# Fitting a two-helix minibinder to a DMP19 domain protein

The target is a DNA mimic protein DMP19 C-terminal domain-containing protein from Alphaproteobacteria, possibly just one domain of it. Its binding site combines aromatic and polar side chains on several helices with loops rich in basic and hydrophobic residues.

Target sequence: MFRSLFHAPRKYPEFYMEYYDQFDFYNGRKKWLKSIRKIPVKAVHLYTIHWLHIELVNGGFDQYFFNSTSTTVPEAIEGFTAIGMPEVADVVATAMARMGDPYPFDKLEREPLLDQLNPKVTFDDLDKEFDALADTDQLFRRLPKYVPFADRYAGY

The binder has 65 residues, forming two helices joined by a loop.

Starting sequence: MSERERELKEALFYLDILEFDILYDMEENPEEVDEETEELAEIVIELRQKIMEELEEIHDEKRRR

Co-folded model of the target and the binder:
């Protein structure tokens, strides 16, 4: 039986909870940067690595870059570095670079690029590397590897 | 931001907290993990994905207007 939620250890999503309704990555890079102007950088880091992870669980880097979420990819790279996982940050940076130089921040620019690519060929190696470095091979039984690093960075 | 968007984002936040509570309990008390525990975790993750998809759809519709 689950423990009471009121007695559970604090988790890193709780750190950004008070800012949650301020974050806006759905309306483009300019709106995103404006939305985080007054938010502590630690909260921005934790928020963006969290969202990157939930996209990757569902559909890998292909889903991440297809969705609005990846307008925040520079902050997610900074976030993995900040929690003490620079090798994970390097994987994300490599994936970002495969989308183009300069990186297409606009979702409408990213969509046709992804339609032309074979996602398995384009990101399969990086999805596997992220899983090995940062995630779990025992879904529903073990925490993703990045979570203790993120919790420690949050001060928990 | 519309009231619907706000409600969906808030639901995502609380689902994330619930998911983490489930995962921490499973790791700390593996002998107490059963089929119902695993089914609950799967439901939480599936519901999160559906809400994420709705939020993207809402904003895709705004982009077309």
């Amino acid at each position: 039986m689950f423990r009471s939620l009121f007695h559970a250890p604090r988790k890193y999503p709780e750190f950004y909870m008070e800012y949650y309704d301020q974050f806006d990555f759905y309306n483009g890079r300019k709106k995103w940067l404006k939305s985080i102007r007054k938010i502590p950088v630690k909260a921005v880091h934790l928020y963006t690595i969290h969202w990157l992870h939930i996209e990757l669980v569902n559909g890998g880097f292909d889903q991440y870059f297809f969705n609005s979420t990846s307008t925040t990819v520079p902050e997610a790279i900074e976030g993995f570095t900040a929690i003490g996982m620079p090798e994970v940050a390097d994987v994300v940076a490599t994936a970002m670079a495969r989308m183009g130089d300069p990186y297409p921040f606009d979702k409408l620019e990213r969509e046709p690029l992804l339609d032309q690519l074979n996602p398995k060929v384009t990101f399969d190696d990086l999805d596997k590397e992220f899983d090995a470095l940062a995630d779990t091979d025992q879904l529903f039984r073990r925490l993703p590897k990045y979570v203790p690093f993120a919790d420690r960075y949050a001060g928990y | 931001m519309s009231e619907r968007e706000r409600e969906l984002k808030e639901a995502l936040f609380y689902l994330d907290i619930l998911e983490f509570d489930i995962l921490y309990d499973m790791e700390e008390n593996p002998e107490e993990v059963d089929e119902e525990t695993e089914e609950l975790a799967e439901i939480v993750i599936e519901l999160r994905q559906k809400i994420m998809e709705e939020l993207e759809e809402i904003h895709d519709e705004k982009r077309r207007r």

Every structure and every effect on binding described here comes from computation, not experiment. Each candidate makes one or two swaps in the reference, the best binder so far, and the swaps carry forward only if they improve on it.

## The second helix and the loop

What does asparagine in place of Glu53, on the binder's second helix, do? It is predicted to strengthen binding, and this candidate becomes the reference. The glutamate has no steady partner, whereas the asparagine hydrogen-bonds to target Asn58, suggesting that the shorter polar side chain fits here.

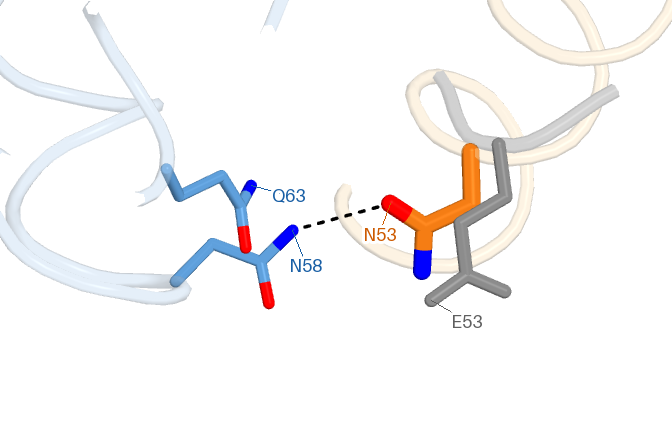
Binder Glu53 (old side chain, gray) becomes asparagine (new, orange), with target Asn58 and Gln63 in blue. These views use one predicted model apiece and draw its polar contacts as dashes; a bond that most other predictions lack is treated as absent in the text.

How about valine in place of Ala41 and phenylalanine in place of Arg48, on the same helix? Together they are predicted to weaken binding. Valine gains contact with target Phe140, and phenylalanine rests on target Ile54 as the arginine does. Binder Asn53 loses its hydrogen bond, however, and the added hydrophobic bulk apparently fails to compensate.

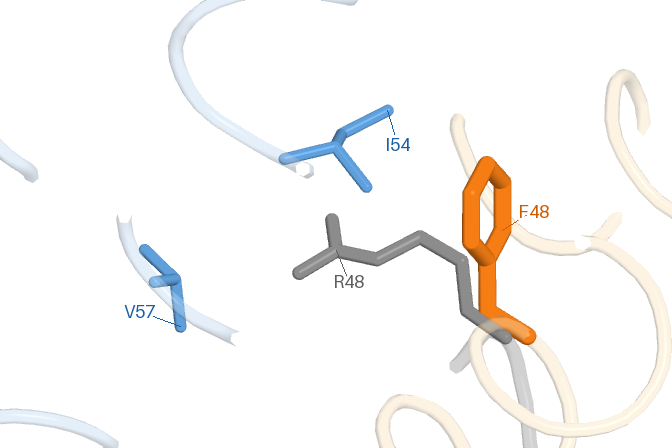
Phenylalanine in place of binder Arg48, with target Ile54 and Val57.

What happens with aspartate in place of binder Glu56? Predicted binding weakens sharply. Glutamate lies against target Asn67, hydrogen-bonds to the backbone and side chain of target Ser68, and forms a salt bridge with target Lys107. Aspartate loses the Asn67 contact, the backbone bond and the bridge. It has the same charge but is one carbon shorter, so reach probably matters.

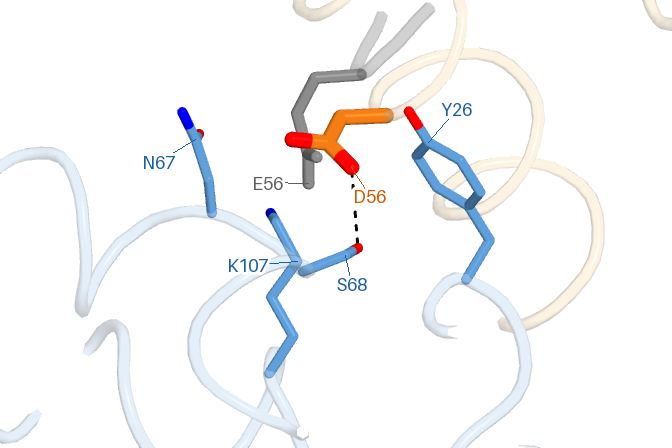
Aspartate in place of binder Glu56, with target Tyr26, Asn67, Ser68 and Lys107.

And glutamine in place of Glu32 in the binder's loop, with glutamate in place of Asp60 on its second helix? This pair is predicted to weaken binding. Glutamine gives up a salt bridge to target Arg3. The longer acid at position 60 adds nothing new, still pairing with target Lys107 near the like charge of target Glu111.

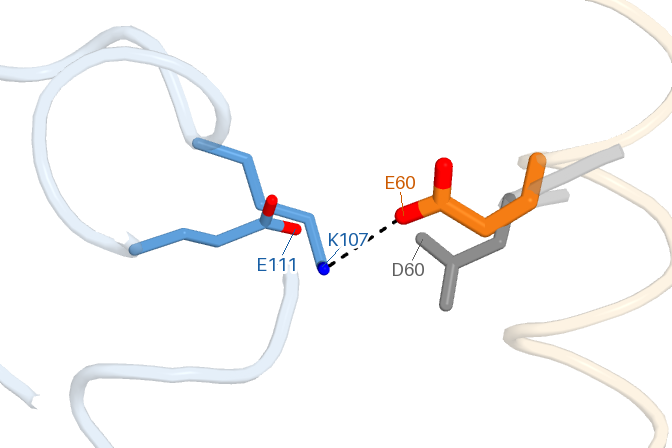
Glutamate in place of binder Asp60, with target Lys107 and Glu111.

## Across both helices

How does histidine in place of Tyr24, on the binder's first helix, fare? It is predicted to weaken binding. Both rings touch target Lys11 and Leu143, but only tyrosine also meets target Val147 and hydrogen-bonds to target Asp151. Histidine seems too short to span this patch.

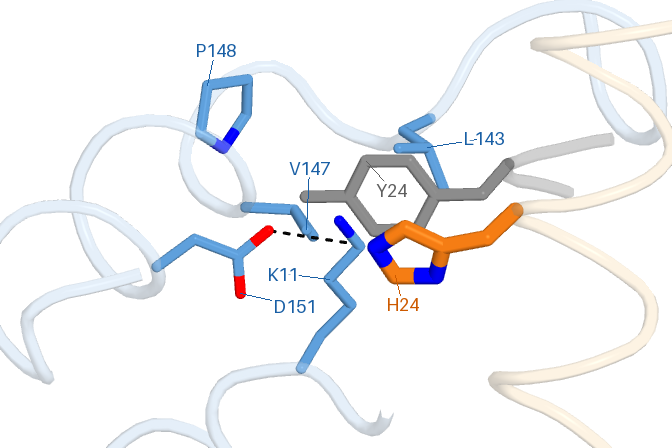
Histidine in place of binder Tyr24, with target Lys11, Leu143, Val147 and Asp151.

What about serine in place of Asn29 in the binder's loop, plus aspartate in place of Asn53? Binding is predicted to weaken. Position 29 loses a marginal contact with target Arg3, and in this candidate position 53 no longer bonds to target Asn58. Neither swap can be blamed alone.

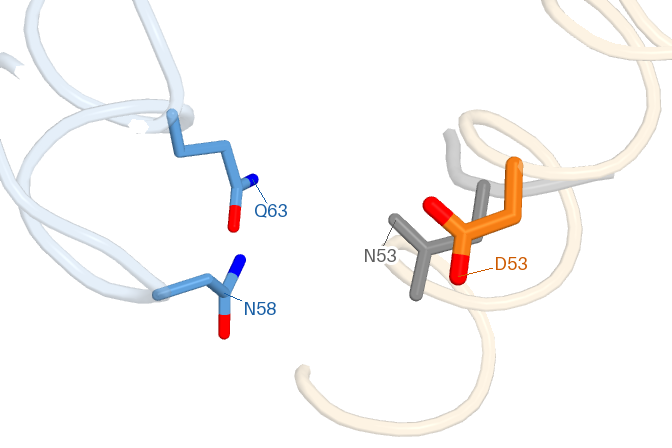
Aspartate in place of binder Asn53, with target Asn58 and Gln63.

What follows from isoleucine in place of Glu42 and leucine in place of His59, both on the second helix? The candidate is predicted to weaken binding greatly. Position 42 loses contact with target Phe140, while leucine stays against target Tyr26. The binder also shifts and loses its Asn53 hydrogen bond, so the cost may be spread across the interface.

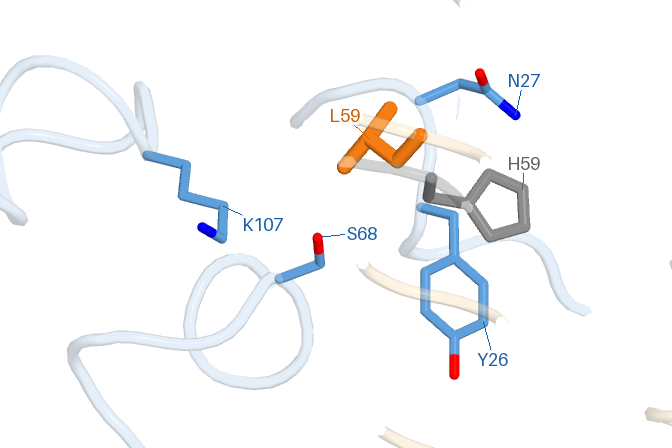
Leucine in place of binder His59, with target Tyr26, Asn27, Ser68 and Lys107.

## Around the target's N-terminus

What do alanine in place of Asp25 and serine in place of Thr37, flanking the binder's loop, change? Predicted binding stays about the same, so the reference stands. Position 25 only grazes target Met1 and Ser4 either way, and serine settles against target Met1 without evident benefit.

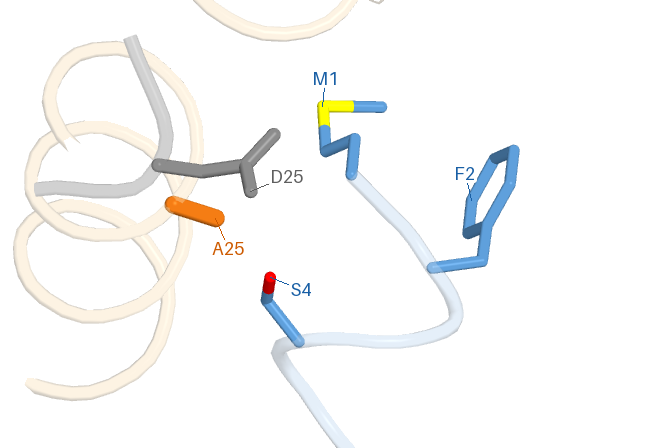
Alanine in place of binder Asp25, with target Met1, Phe2 and Ser4.

How about leucine in place of binder Glu32 and serine in place of nearby Glu36? These swaps are predicted to weaken binding. Leucine cannot keep the salt bridge to target Arg3, and serine drops a faint contact with target Met1. Farther away, binder Glu56 loses its bridge to target Lys107, which may contribute.

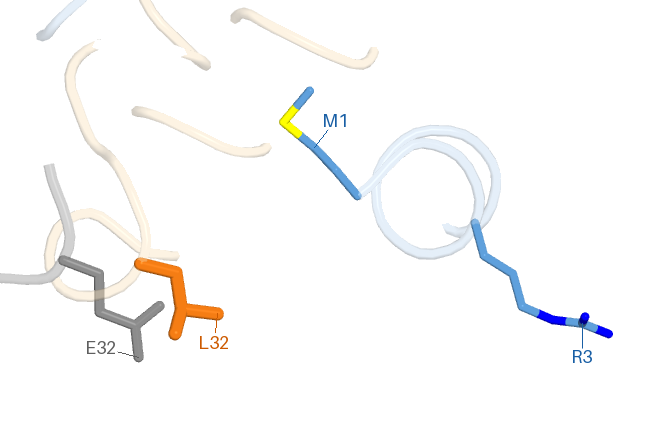
Leucine in place of binder Glu32, with target Met1 and Arg3.

On the first helix, what comes of glutamine in place of Asp16 and arginine in place of Leu18? Predicted binding hardly moves. Glutamine preserves the packing and hydrogen bond with target His50, suggesting that this contact needs no negative charge. Arginine gives up leucine's contact with target Leu5.

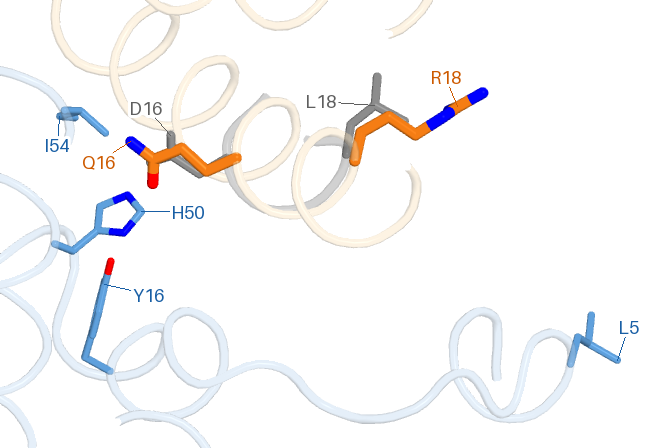
Glutamine and arginine in place of binder Asp16 and Leu18, with target Leu5, Tyr16, His50 and Ile54.

## Around target Tyr26, Trp51 and Lys107

What if the binder has alanine in place of Glu56 and asparagine in place of Asp60? The change is predicted to weaken binding. Both salt bridges to target Lys107 disappear, along with position 56's hydrogen bonds to target Ser68. Alanine merely brushes target Tyr26, probably a poor exchange for that polar network.

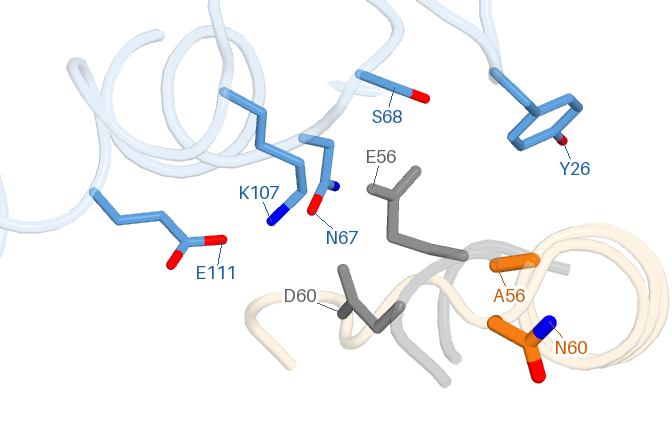
Alanine and asparagine in place of binder Glu56 and Asp60, with target Tyr26, Ser68 and Lys107.

How do arginine in place of Lys9 and alanine in place of Met52, one on each binder helix, fare? They are predicted to strengthen binding, and both join the reference. Arginine keeps a backbone hydrogen bond with target Tyr20 but leaves target Tyr26. Alanine still touches target Trp51, without methionine's reach to target Ile54 and Glu55. Although binder Ile17 newly meets target Pro13, the contacts do not readily explain the gain.

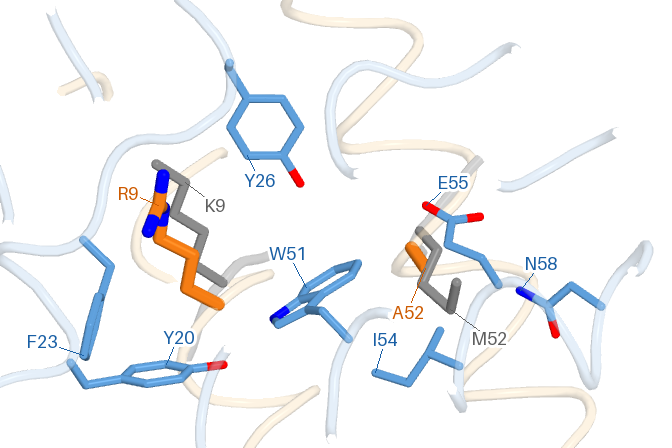
Arginine and alanine in place of binder Lys9 and Met52, with target Tyr20, Tyr26, Trp51 and Ile54.

What about alanine in place of Met26, late in the first helix, and glutamine in place of Arg63, late in the second? Predicted binding weakens. The binder shifts, and alanine loses methionine's contact with target Arg142. Glutamine keeps the bond to target Tyr26's backbone but lets go of target Ser68 and Lys107. Either swap could be responsible.

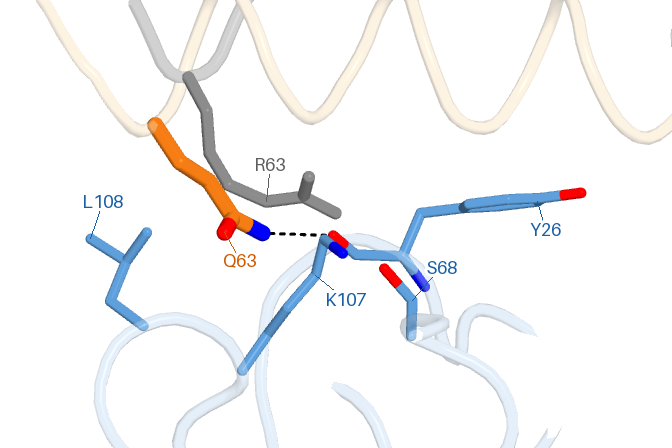
Glutamine in place of binder Arg63, with target Tyr26, Ser68, Lys107 and Leu108.

## The helix ends and the loop

Does valine in place of binder Thr37 make a difference? Predicted binding is essentially unchanged. Threonine has no steady partner, while valine nestles against target Met1 and Phe2. That chain end may be too mobile to reward extra packing.

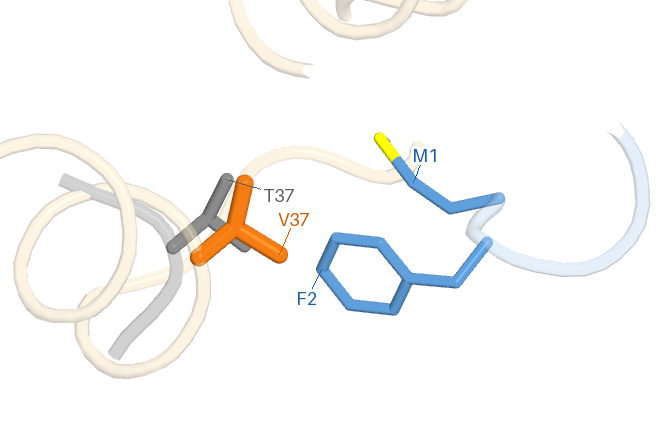
Valine in place of binder Thr37, with target Met1 and Phe2.

And aspartate in place of binder Asn53, with proline in place of Arg63? Binding is predicted to stay about level, and the reference is unchanged. In a shifted pose, aspartate hydrogen-bonds to target Asn58, which the reference's asparagine now only skims. Proline loses arginine's bonds to target Tyr26 and Ser68, hinting that they are dispensable.

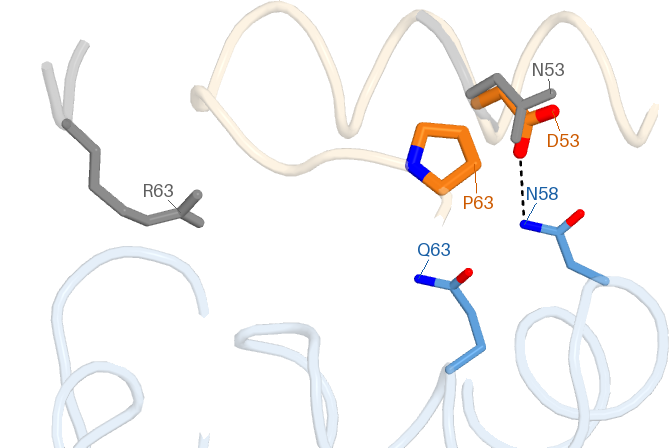
Aspartate and proline in place of binder Asn53 and Arg63, with target Asn58 and Gln63 and the old binder overlaid on the new pose.

What happens with glycine in place of binder Met26 and aspartate in place of Val33 in the loop? This candidate is predicted to weaken binding substantially. Target Arg142 loses methionine's packing, valine's light touch and its salt bridge with binder Glu38, which turns to target Arg141. Glycine may also loosen the helix.

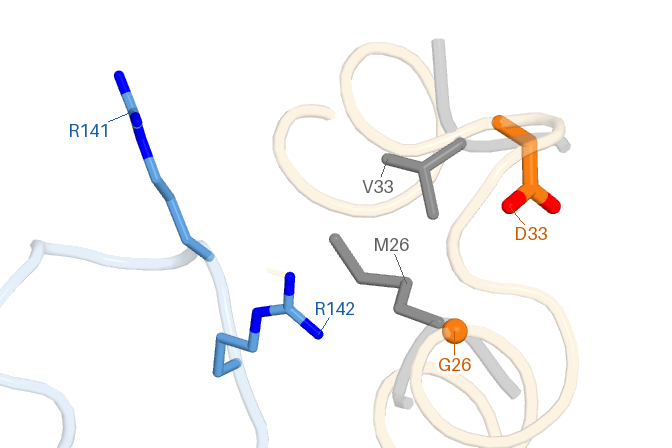
Glycine and aspartate in place of binder Met26 and Val33, with target Arg141 and Arg142.

## The face of the first helix

What do phenylalanine in place of binder Leu12 and isoleucine in place of Phe13 do? The pair is predicted to strengthen binding and enters the reference. The new ring reaches target Ile54 as well as Trp51, leucine's partner. Isoleucine retains target Met17 and Tyr20 but loses Pro13. The binder shifts, bringing its Tyr14 against target Phe6, so the benefit may come from a better overall fit.

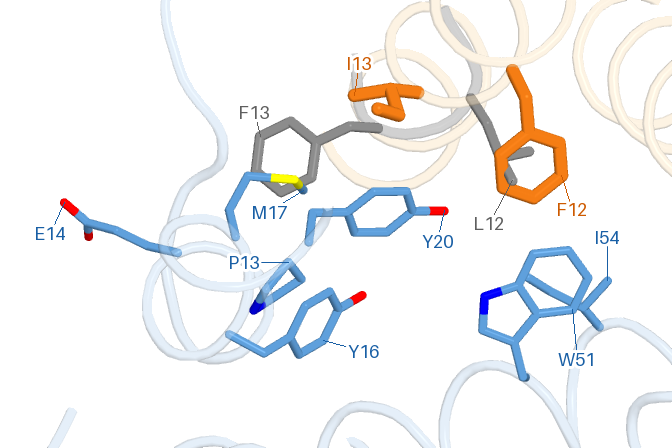
Phenylalanine and isoleucine in place of binder Leu12 and Phe13, with target Met17, Tyr20, Trp51 and Ile54.

How about alanine in place of binder Ile13? Binding is predicted to weaken. Alanine still touches target Met17 and Tyr20, but a lone methyl group presumably covers less of their hydrophobic surface. Binder Tyr14 also parts from target Phe6.

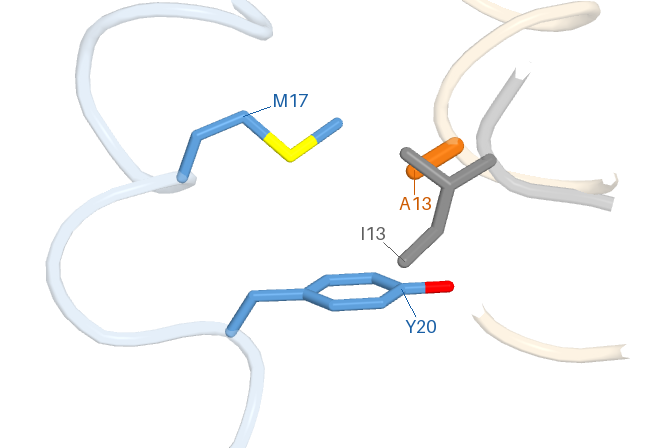
Alanine in place of binder Ile13, with target Met17 and Tyr20.

What comes of histidine in place of binder Glu27? The swap is predicted to weaken binding. Histidine keeps contact with target Leu143 and adds a hydrogen bond to target Arg141's backbone. Yet the binder moves, losing contacts with target Phe6 and Pro9 and a backbone bond with target Arg10, which may outweigh the local gain.

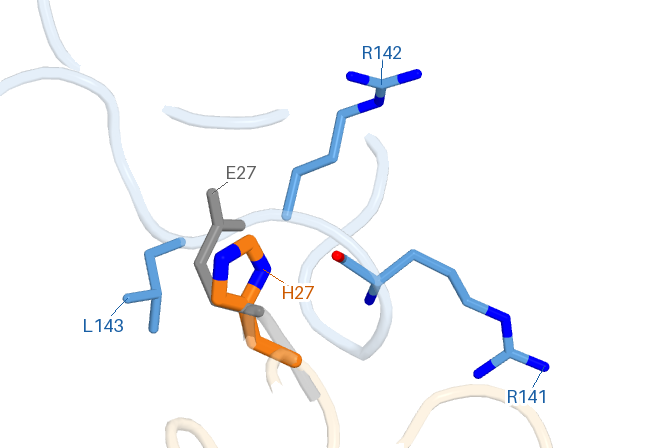
Histidine in place of binder Glu27, with target Arg141, Arg142 and Leu143.

## The whole interface

The best design carries five swaps, giving the binder Arg9, Phe12, Ile13, Ala52 and Asn53. It is predicted to bind far more strongly than the starting design, and its interface is modelled with confidence.

Final sequence: MSERERELREAFIYLDILEFDILYDMEENPEEVDEETEELAEIVIELRQKIANELEEIHDEKRRR

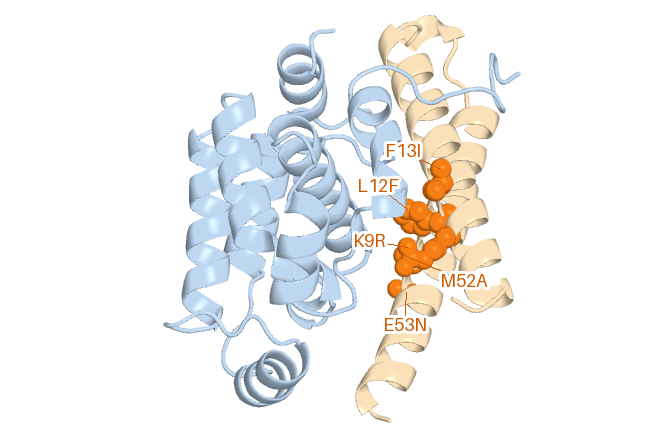
The final complex, with the target pale blue, the binder pale orange and side chains that differ from the start as orange spheres.

On the binder's first helix, the predictions favor substantial hydrophobic side chains: Phe12 against target Trp51 and Ile54, and Ile13 against target Met17 and Tyr20. They also favor a hydrogen-bonding residue at 16 for target His50, tyrosine at 24 to reach target Asp151, and probably methionine at 26 for target Arg142. Binder Phe20 lies against target Tyr12, His50 and Val147, though no swap tests it.

On the second helix, they favor glutamate at 56 for target Ser68 and Lys107, and a short polar residue at 53 near target Asn58. Binder Ala52 and Arg9 are supported only as a pair.

The predictions argue against shortening binder positions 13, 24 or 56 and, less directly, against trimming Met26 or removing the acids at 32 and 60. A new contact appears most useful when the rest of the interface can accommodate it.